Interviewer: What is the target, and where is the site?

Designer: It is a bacterial transcriptional regulator of the Rrf2 family, and a nanobody is modelled against a mostly helical patch. All structures and binding effects here are computed, not measured.

Interviewer: The target sequence is: MKYPTRLSDAVHIMAFIALNPVERLSSDKIAESIHTNPAYVRQLMSALRKAGLLLSTKGHPRPELARAPRDITLLAAYQALEGSKPLLHQDTHTNPACGVGVNIQLALRDCYDLVQAQAEEAMRRITLQEILDRYAAKLAASQGSLCVQDKHQEQTPDKAPASSPASSPDGSA

The starting nanobody is: EVQLVESGGGLVQTGDSLRLSCAASGSDSSFLYLAWFRQAPGKQRELVARVIGEYNIGYADFAKVRFTISRDTAKQTVYLQMSSLRPEDTAVYYCAVFEGWDAYWGQGTQVTVSS

Computed backbone of the complex, before any changes:
Amino acid sequence: MKYPTRLSDAVHIMAFIALNPVERLSSDKIAESIHTNPAYVRQLMSALRKAGLLLSTKGHPRPELARAPRDITLLAAYQALEGSKPLLHQDTHTNPACGVGVNIQLALRDCYDLVQAQAEEAMRRITLQEILDRYAAKLAASQGSLCVQDKHQEQTPDKAPASSPASSPDGSA
Amino acid sequence: EVQLVESGGGLVQTGDSLRLSCAASGSDSSFLYLAWFRQAPGKQRELVARVIGEYNIGYADFAKVRFTISRDTAKQTVYLQMSSLRPEDTAVYYCAVFEGWDAYWGQGTQVTVSS
Repeated sequence: MKYPTRLSDAVHIMAFIALNPVERLSSDKIAESIHTNPAYVRQLMSALRKAGLLLSTKGHPRPELARAPRDITLLAAYQALEGSKPLLHQDTHTNPACGVGVNIQLALRDCYDLVQAQAEEAMRRITLQEILDRYAAKLAASQGSLCVQDKHQEQTPDKAPASSPASSPDGSA
Repeated sequence: EVQLVESGGGLVQTGDSLRLSCAASGSDSSFLYLAWFRQAPGKQRELVARVIGEYNIGYADFAKVRFTISRDTAKQTVYLQMSSLRPEDTAVYYCAVFEGWDAYWGQGTQVTVSS
């Protein structure tokens, strides 16, 4: 049994777009970030556009999310790529010669439908925004855990009196 | 290379207000994931507020009522307006920017709230 890697790739694409408002964001750059080929990325992006998760623009080199990340569910991404295709599928090449084999296959289908319904319910509760925030939290936890060993422990993040004396720089950007 | 400089921290009293600033340089992107985090002694660094683009704003529960994040895109600066400060808000406050798959952090600015 093979896990659906297309969903992970689609989530990866949308997360990258949300994190990188690069003027020239392209399928080549996205493919590089997830270690895959640009043609595959374009195929996934086409499916996402058809589902209304990416903006539908002709020849536009900069992809953009069509909804806020909090309004993009994992279920919507799954459906955009797989349609009605379930996570679990029966081997239809089994052809039992008797009604017992047919009844077992029907019973198994009922159980797979139950699993599918629970999985879809779980995917509906998970949003792209939650994924982005969890990603940020994991990076912060790594930095927090490593602050003592950071290359700048001798440096002075805690000694930066920047708030008091230098309180004026509007030289932002 | 993205560089971040925080300012505006200091020693204040319970109930006071304080405005933190973070100037970002080294990127001409105006739609970065910008955030404020804080770290109290002995605790993990935790999200305070974030903004993605111009309008996608989120807050931790403790900040939702008392703190406001904003940004000035022209100056590539993000602000944290903190009101009704409490001793439990005492922490080093860090600005963070996410670009590519990396996070870039400032050196932090100390906020100390005395009772």

Numbering runs sequentially along each chain, without an antibody scheme. What does E54D+N56D+E99L do?

Designer: In the binder's CDR2, Glu54 has no steady partner and Asn56 hydrogen-bonds to target Gln129; in CDR3, Glu99 grazes target Asn20. The mutant far outperforms the start in silico and becomes the working design. The pose shifts, Asp56 forms a salt bridge with target Arg70, and Leu99 rests against target Pro21 and Arg24, while Asp54 stays free. Both new contacts plausibly help, but this mutant cannot separate them.

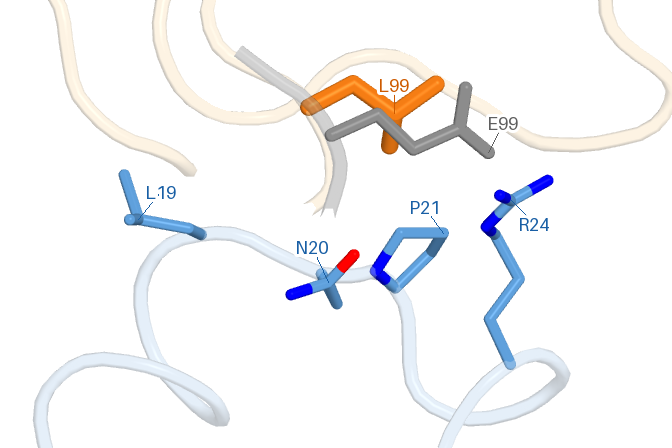
E99L near target Pro21 and Arg24, with the old side chain gray, the new orange and target residues blue. Each close-up shows one of several predicted models, with close polar atoms joined by dashes; the text goes by what most predictions agree on, which may be fewer bonds.

Interviewer: What about D56V, at that salt bridge?

Designer: It is predicted to be very harmful. Valine only brushes target Arg70 and its surroundings, suggesting that the charge pairing matters.

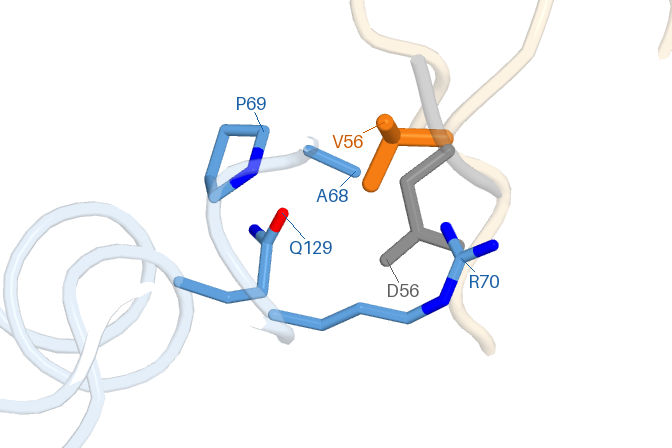
D56V beside target Pro69, Arg70 and Gln129.

Interviewer: And L99Q, where leucine meets target Pro21 and Arg24?

Designer: That underperforms in silico. Glutamine keeps Pro21 but loses Arg24. A nonpolar side chain probably suits the proline ring and arginine's hydrocarbon stem better.

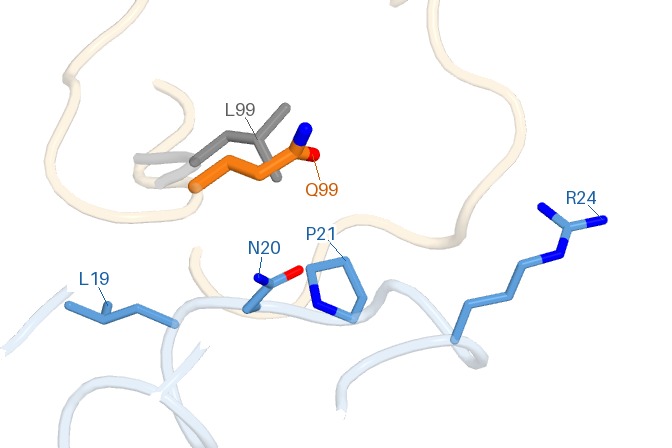
L99Q beside target Pro21 and Arg24.

Interviewer: How does W101Y fare?

Designer: Trp101 in CDR3 nestles among target His12, Ala15, Phe16, Leu19, Ser33 and Tyr135. The substitution is predicted to be harmful. Tyrosine still makes hydrogen bonds but packs against only Phe16 and Ser33, so its smaller ring apparently underfills this largely hydrophobic pocket.

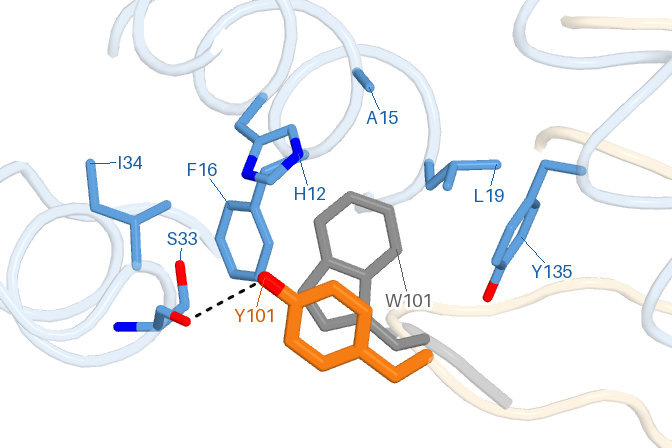
W101Y among target Phe16, Leu19, Ser33 and Tyr135.

Interviewer: What of R50K+Y55F+F98Y?

Designer: In CDR2, Arg50 pairs with target Asp133 and Tyr55 touches target Ala68; CDR3's Phe98 lies on target Ala136 and Leu139. The mutant underperforms in silico. In a shifted pose, Lys50 keeps the salt bridge, Phe55's backbone hydrogen-bonds to target Arg70, and Tyr98 to Ala136's backbone. Binder Ser29 leaves target Pro21, but the contacts offer no clear explanation.

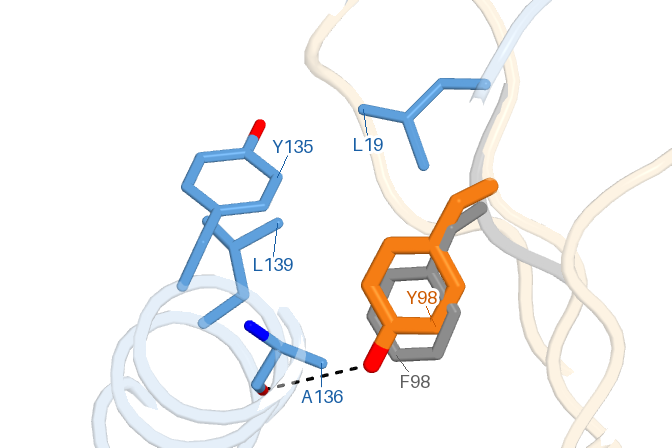
F98Y beside target Ala136 and Leu139.

Interviewer: And L32P, in CDR1?

Designer: Leu32 touches target Leu19, Asn20 and Pro21. Proline is predicted to be helpful and joins the working design. It gives up Pro21, while binder Gly100 switches its backbone hydrogen bond from Asn20 to Leu19's backbone. Proline's rigidity may favor a useful loop shape.

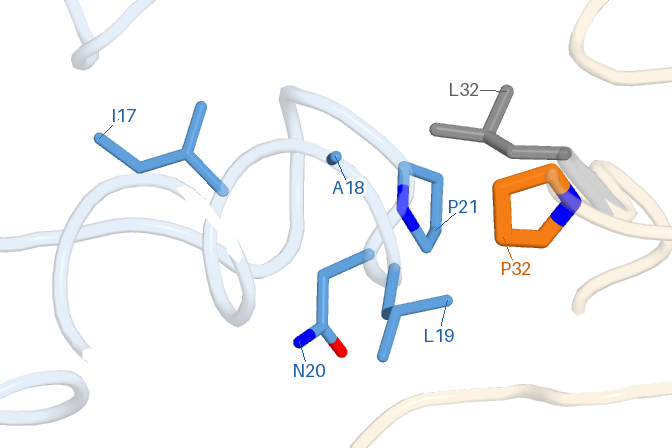
L32P beside target Leu19, Asn20 and Pro21.

Interviewer: What happens with I52M?

Designer: Ile52 in CDR2 contacts only target Gln129. This mutant outperforms the working design in silico and replaces it. Methionine also reaches target Ala18, Pro69 and Leu132, probably because its longer, flexible chain enters a nonpolar recess that branched isoleucine misses.

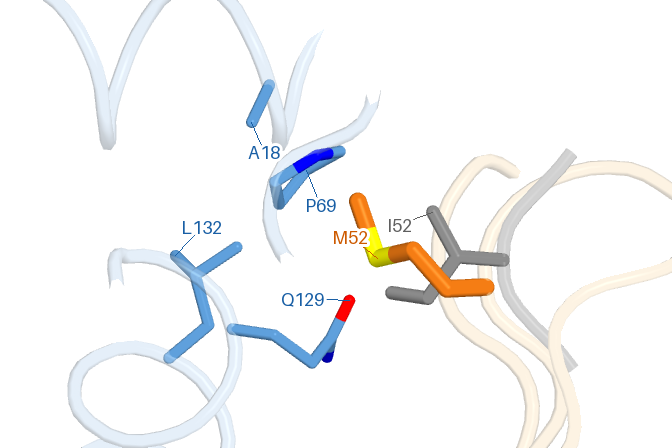
I52M among target Ala18, Pro69, Gln129 and Leu132.

Interviewer: How about S29G+R50L+Y104W?

Designer: Ser29 in CDR1 touches target Pro21 and hydrogen-bonds to target Glu23, Arg50 pairs with target Asp133, and Tyr104 lacks a steady contact. Together the substitutions are predicted to be harmless, but are not kept. The pose shifts, those contacts fade, Trp104 stays free, and binder Tyr55 meets target Arg67 and Ala68. Either the lost bonds contribute little or new packing compensates.

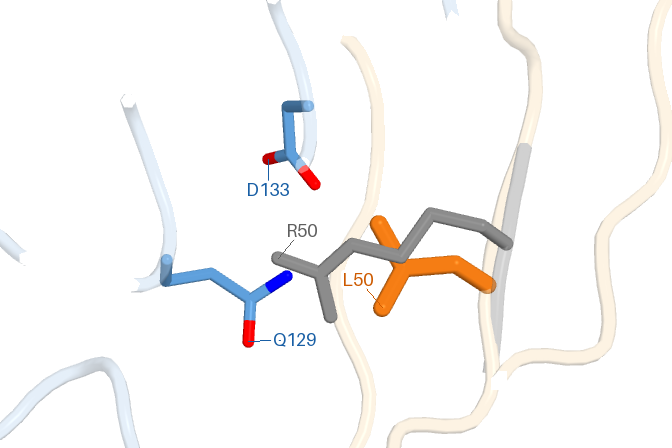
R50L beside target Gln129 and Asp133.

Interviewer: And F98L, where the ring lies on target Ala136 and Leu139?

Designer: It comes out about level in silico and is not adopted. Leucine keeps Ala136 and trades Leu139 for target Leu19 and Tyr135, so an aromatic ring seems optional.

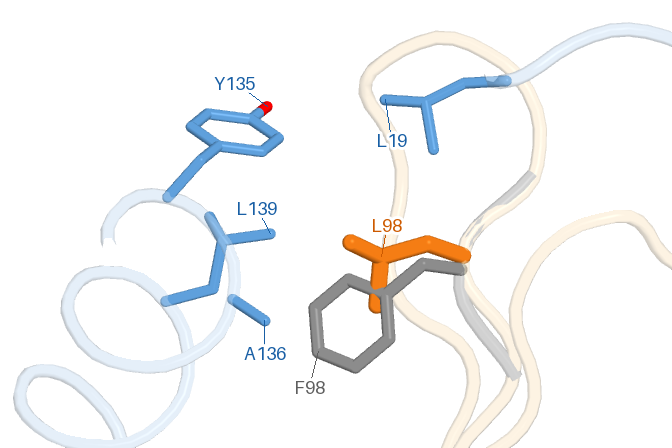
F98L among target Leu19, Tyr135, Ala136 and Leu139.

Interviewer: What about P32Y, with proline now resting on target Leu19?

Designer: The prediction is that it is harmful. Tyrosine meets target Asn20 instead, while binder Ser29 and Met52 lose target Pro21 and Pro69, respectively. A bulky ring may disturb neighboring packing.

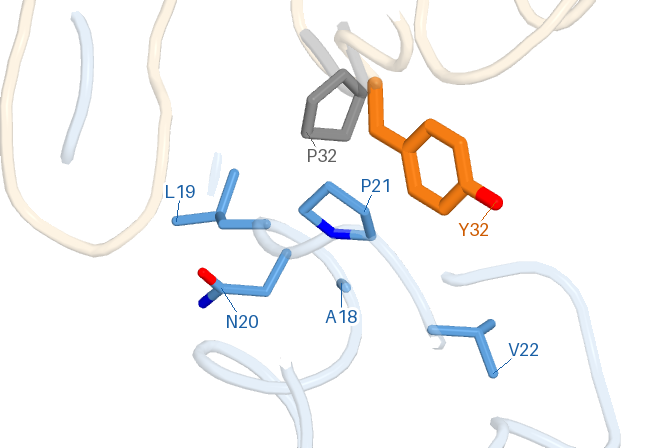
P32Y beside target Leu19, Asn20 and Pro21.

Interviewer: And S29N, at the serine touching target Pro21 and Glu23?

Designer: It is predicted to be harmless, and the working design stands. Asparagine holds neither contact, though binder Ser30 takes over Pro21. Ser29 looks dispensable.

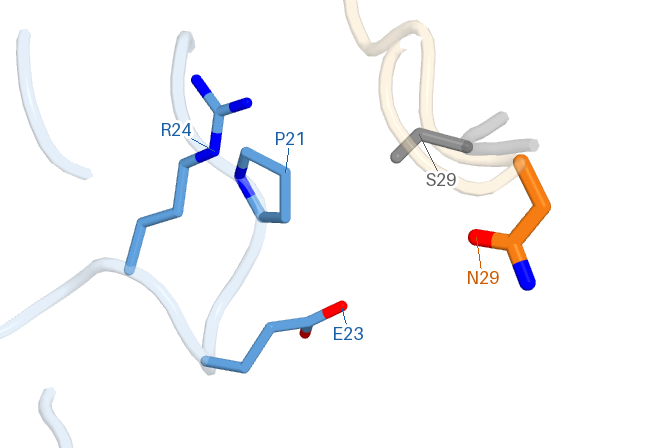
S29N near target Pro21 and Glu23.

Interviewer: How does D56F+G100H+W101I do?

Designer: Asp56 pairs with target Arg70, Gly100 bonds to target Leu19's backbone, and Trp101 fills its pocket. This mutant underperforms by a wide margin in silico. Phe56 touches target Ala68 and Pro69 without a salt bridge, His100 adds a hydrogen bond to target Asn20, and Ile101 retains only the backbone bond to target Tyr135. The earlier single substitutions suggest losses at both 56 and 101.

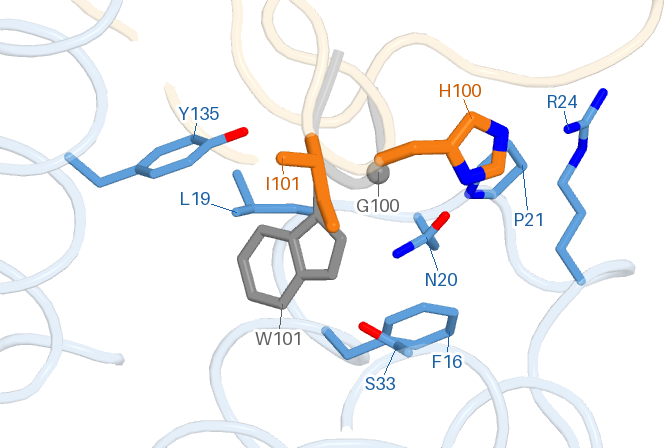
G100H+W101I near target Phe16, Leu19, Asn20 and Tyr135.

Interviewer: What of M52F+G100R+A103R?

Designer: Met52 occupies its recess, Gly100 bonds to target Leu19, and CDR3's Ala103 touches target Leu139. The combination is predicted to be harmful. Phe52 keeps methionine's partners, Arg100 adds target Asn20, and Arg103 hydrogen-bonds to the target backbone. The pose shifts and some packing elsewhere goes, but no single cause stands out.

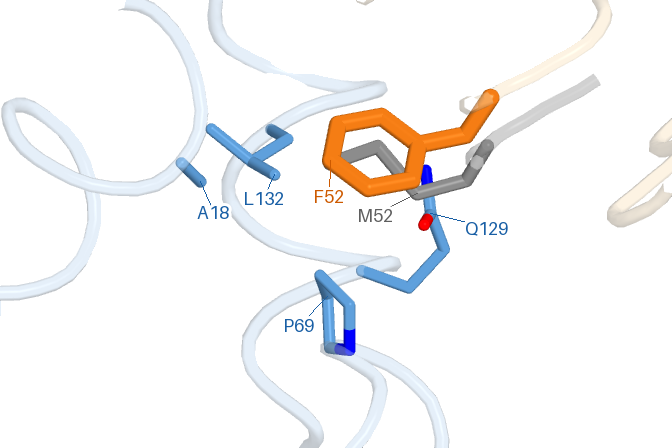
M52F among target Ala18, Pro69, Gln129 and Leu132.

Interviewer: And S27R+F98L+D102S?

Designer: Ser27 grazes target Arg24, Phe98 lies on target Ala136 and Leu139, and Asp102 skims target Leu139 and Lys159. In silico the mutant roughly ties, so it is not kept. The pose shifts, Arg27 finds no steady partner, Leu98 packs as before, and Ser102 hydrogen-bonds to target Glu154. Binder Asp28 also pairs with target Arg24. These polar gains may merely replace bonds to water.

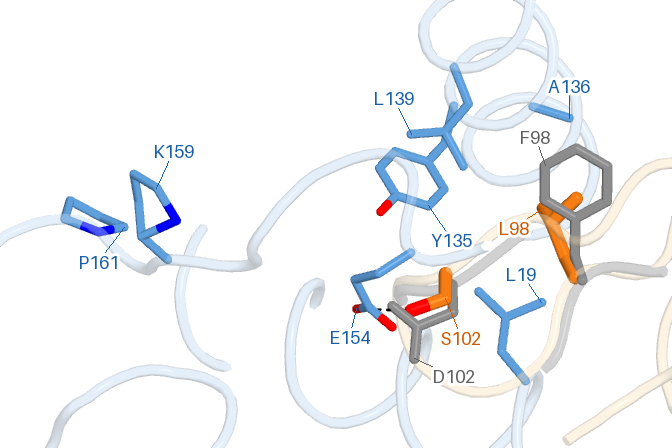
F98L+D102S near target Tyr135, Ala136 and Glu154.

Interviewer: What does S30T+P32L+L99E do?

Designer: Ser30 brushes target Pro21, Pro32 rests on target Leu19, and Leu99 covers target Pro21 and Arg24. The mutant underperforms in silico. Thr30 has no steady contact, Leu32 touches target Leu19 and Asn20, and Glu99 hardly reaches the target. Restoring two starting residues probably undoes earlier gains.

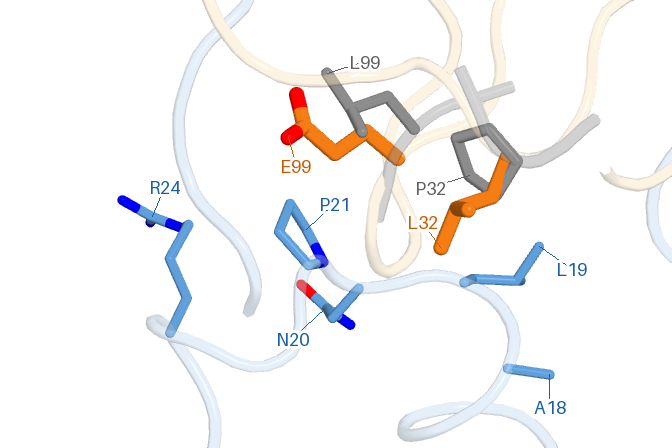
P32L+L99E near target Leu19, Pro21 and Arg24.

Interviewer: Which design comes out best overall?

Designer: The one carrying L32P+I52M+E54D+N56D+E99L, which far outperforms the start in silico and has a confidently predicted interface: EVQLVESGGGLVQTGDSLRLSCAASGSDSSFPYLAWFRQAPGKQRELVARVMGDYDIGYADFAKVRFTISRDTAKQTVYLQMSSLRPEDTAVYYCAVFLGWDAYWGQGTQVTVSS

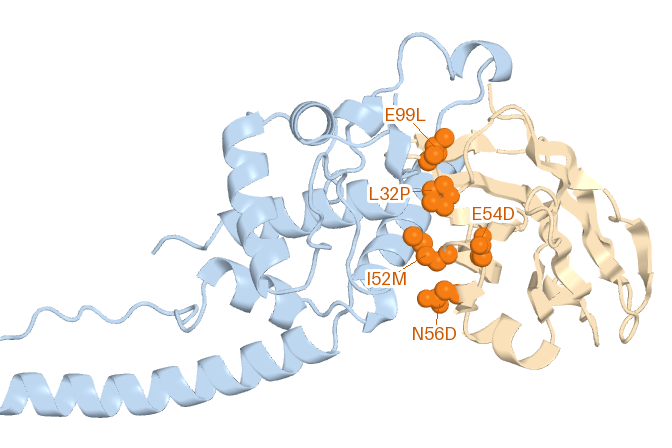
The final complex, with the target pale blue, the binder pale orange and substituted side chains as orange spheres.

Interviewer: So what does this target want from a binder?

Designer: The predictions favor hydrophobic packing plus one well-placed charge: tryptophan at 101 against target Phe16, Leu19 and Tyr135, methionine at 52 reaching target Ala18 and Leu132, leucine at 99 over target Pro21 and Arg24, and aspartate at 56 facing target Arg70. They also prefer proline at 32, while 98 accepts phenylalanine or leucine and 29 tolerates change.

They argue against shrinking 101, removing the charge at 56, making 99 polar or putting a bulky ring at 32. Extra hydrogen bonds alone are no reliable sign of better predicted binding.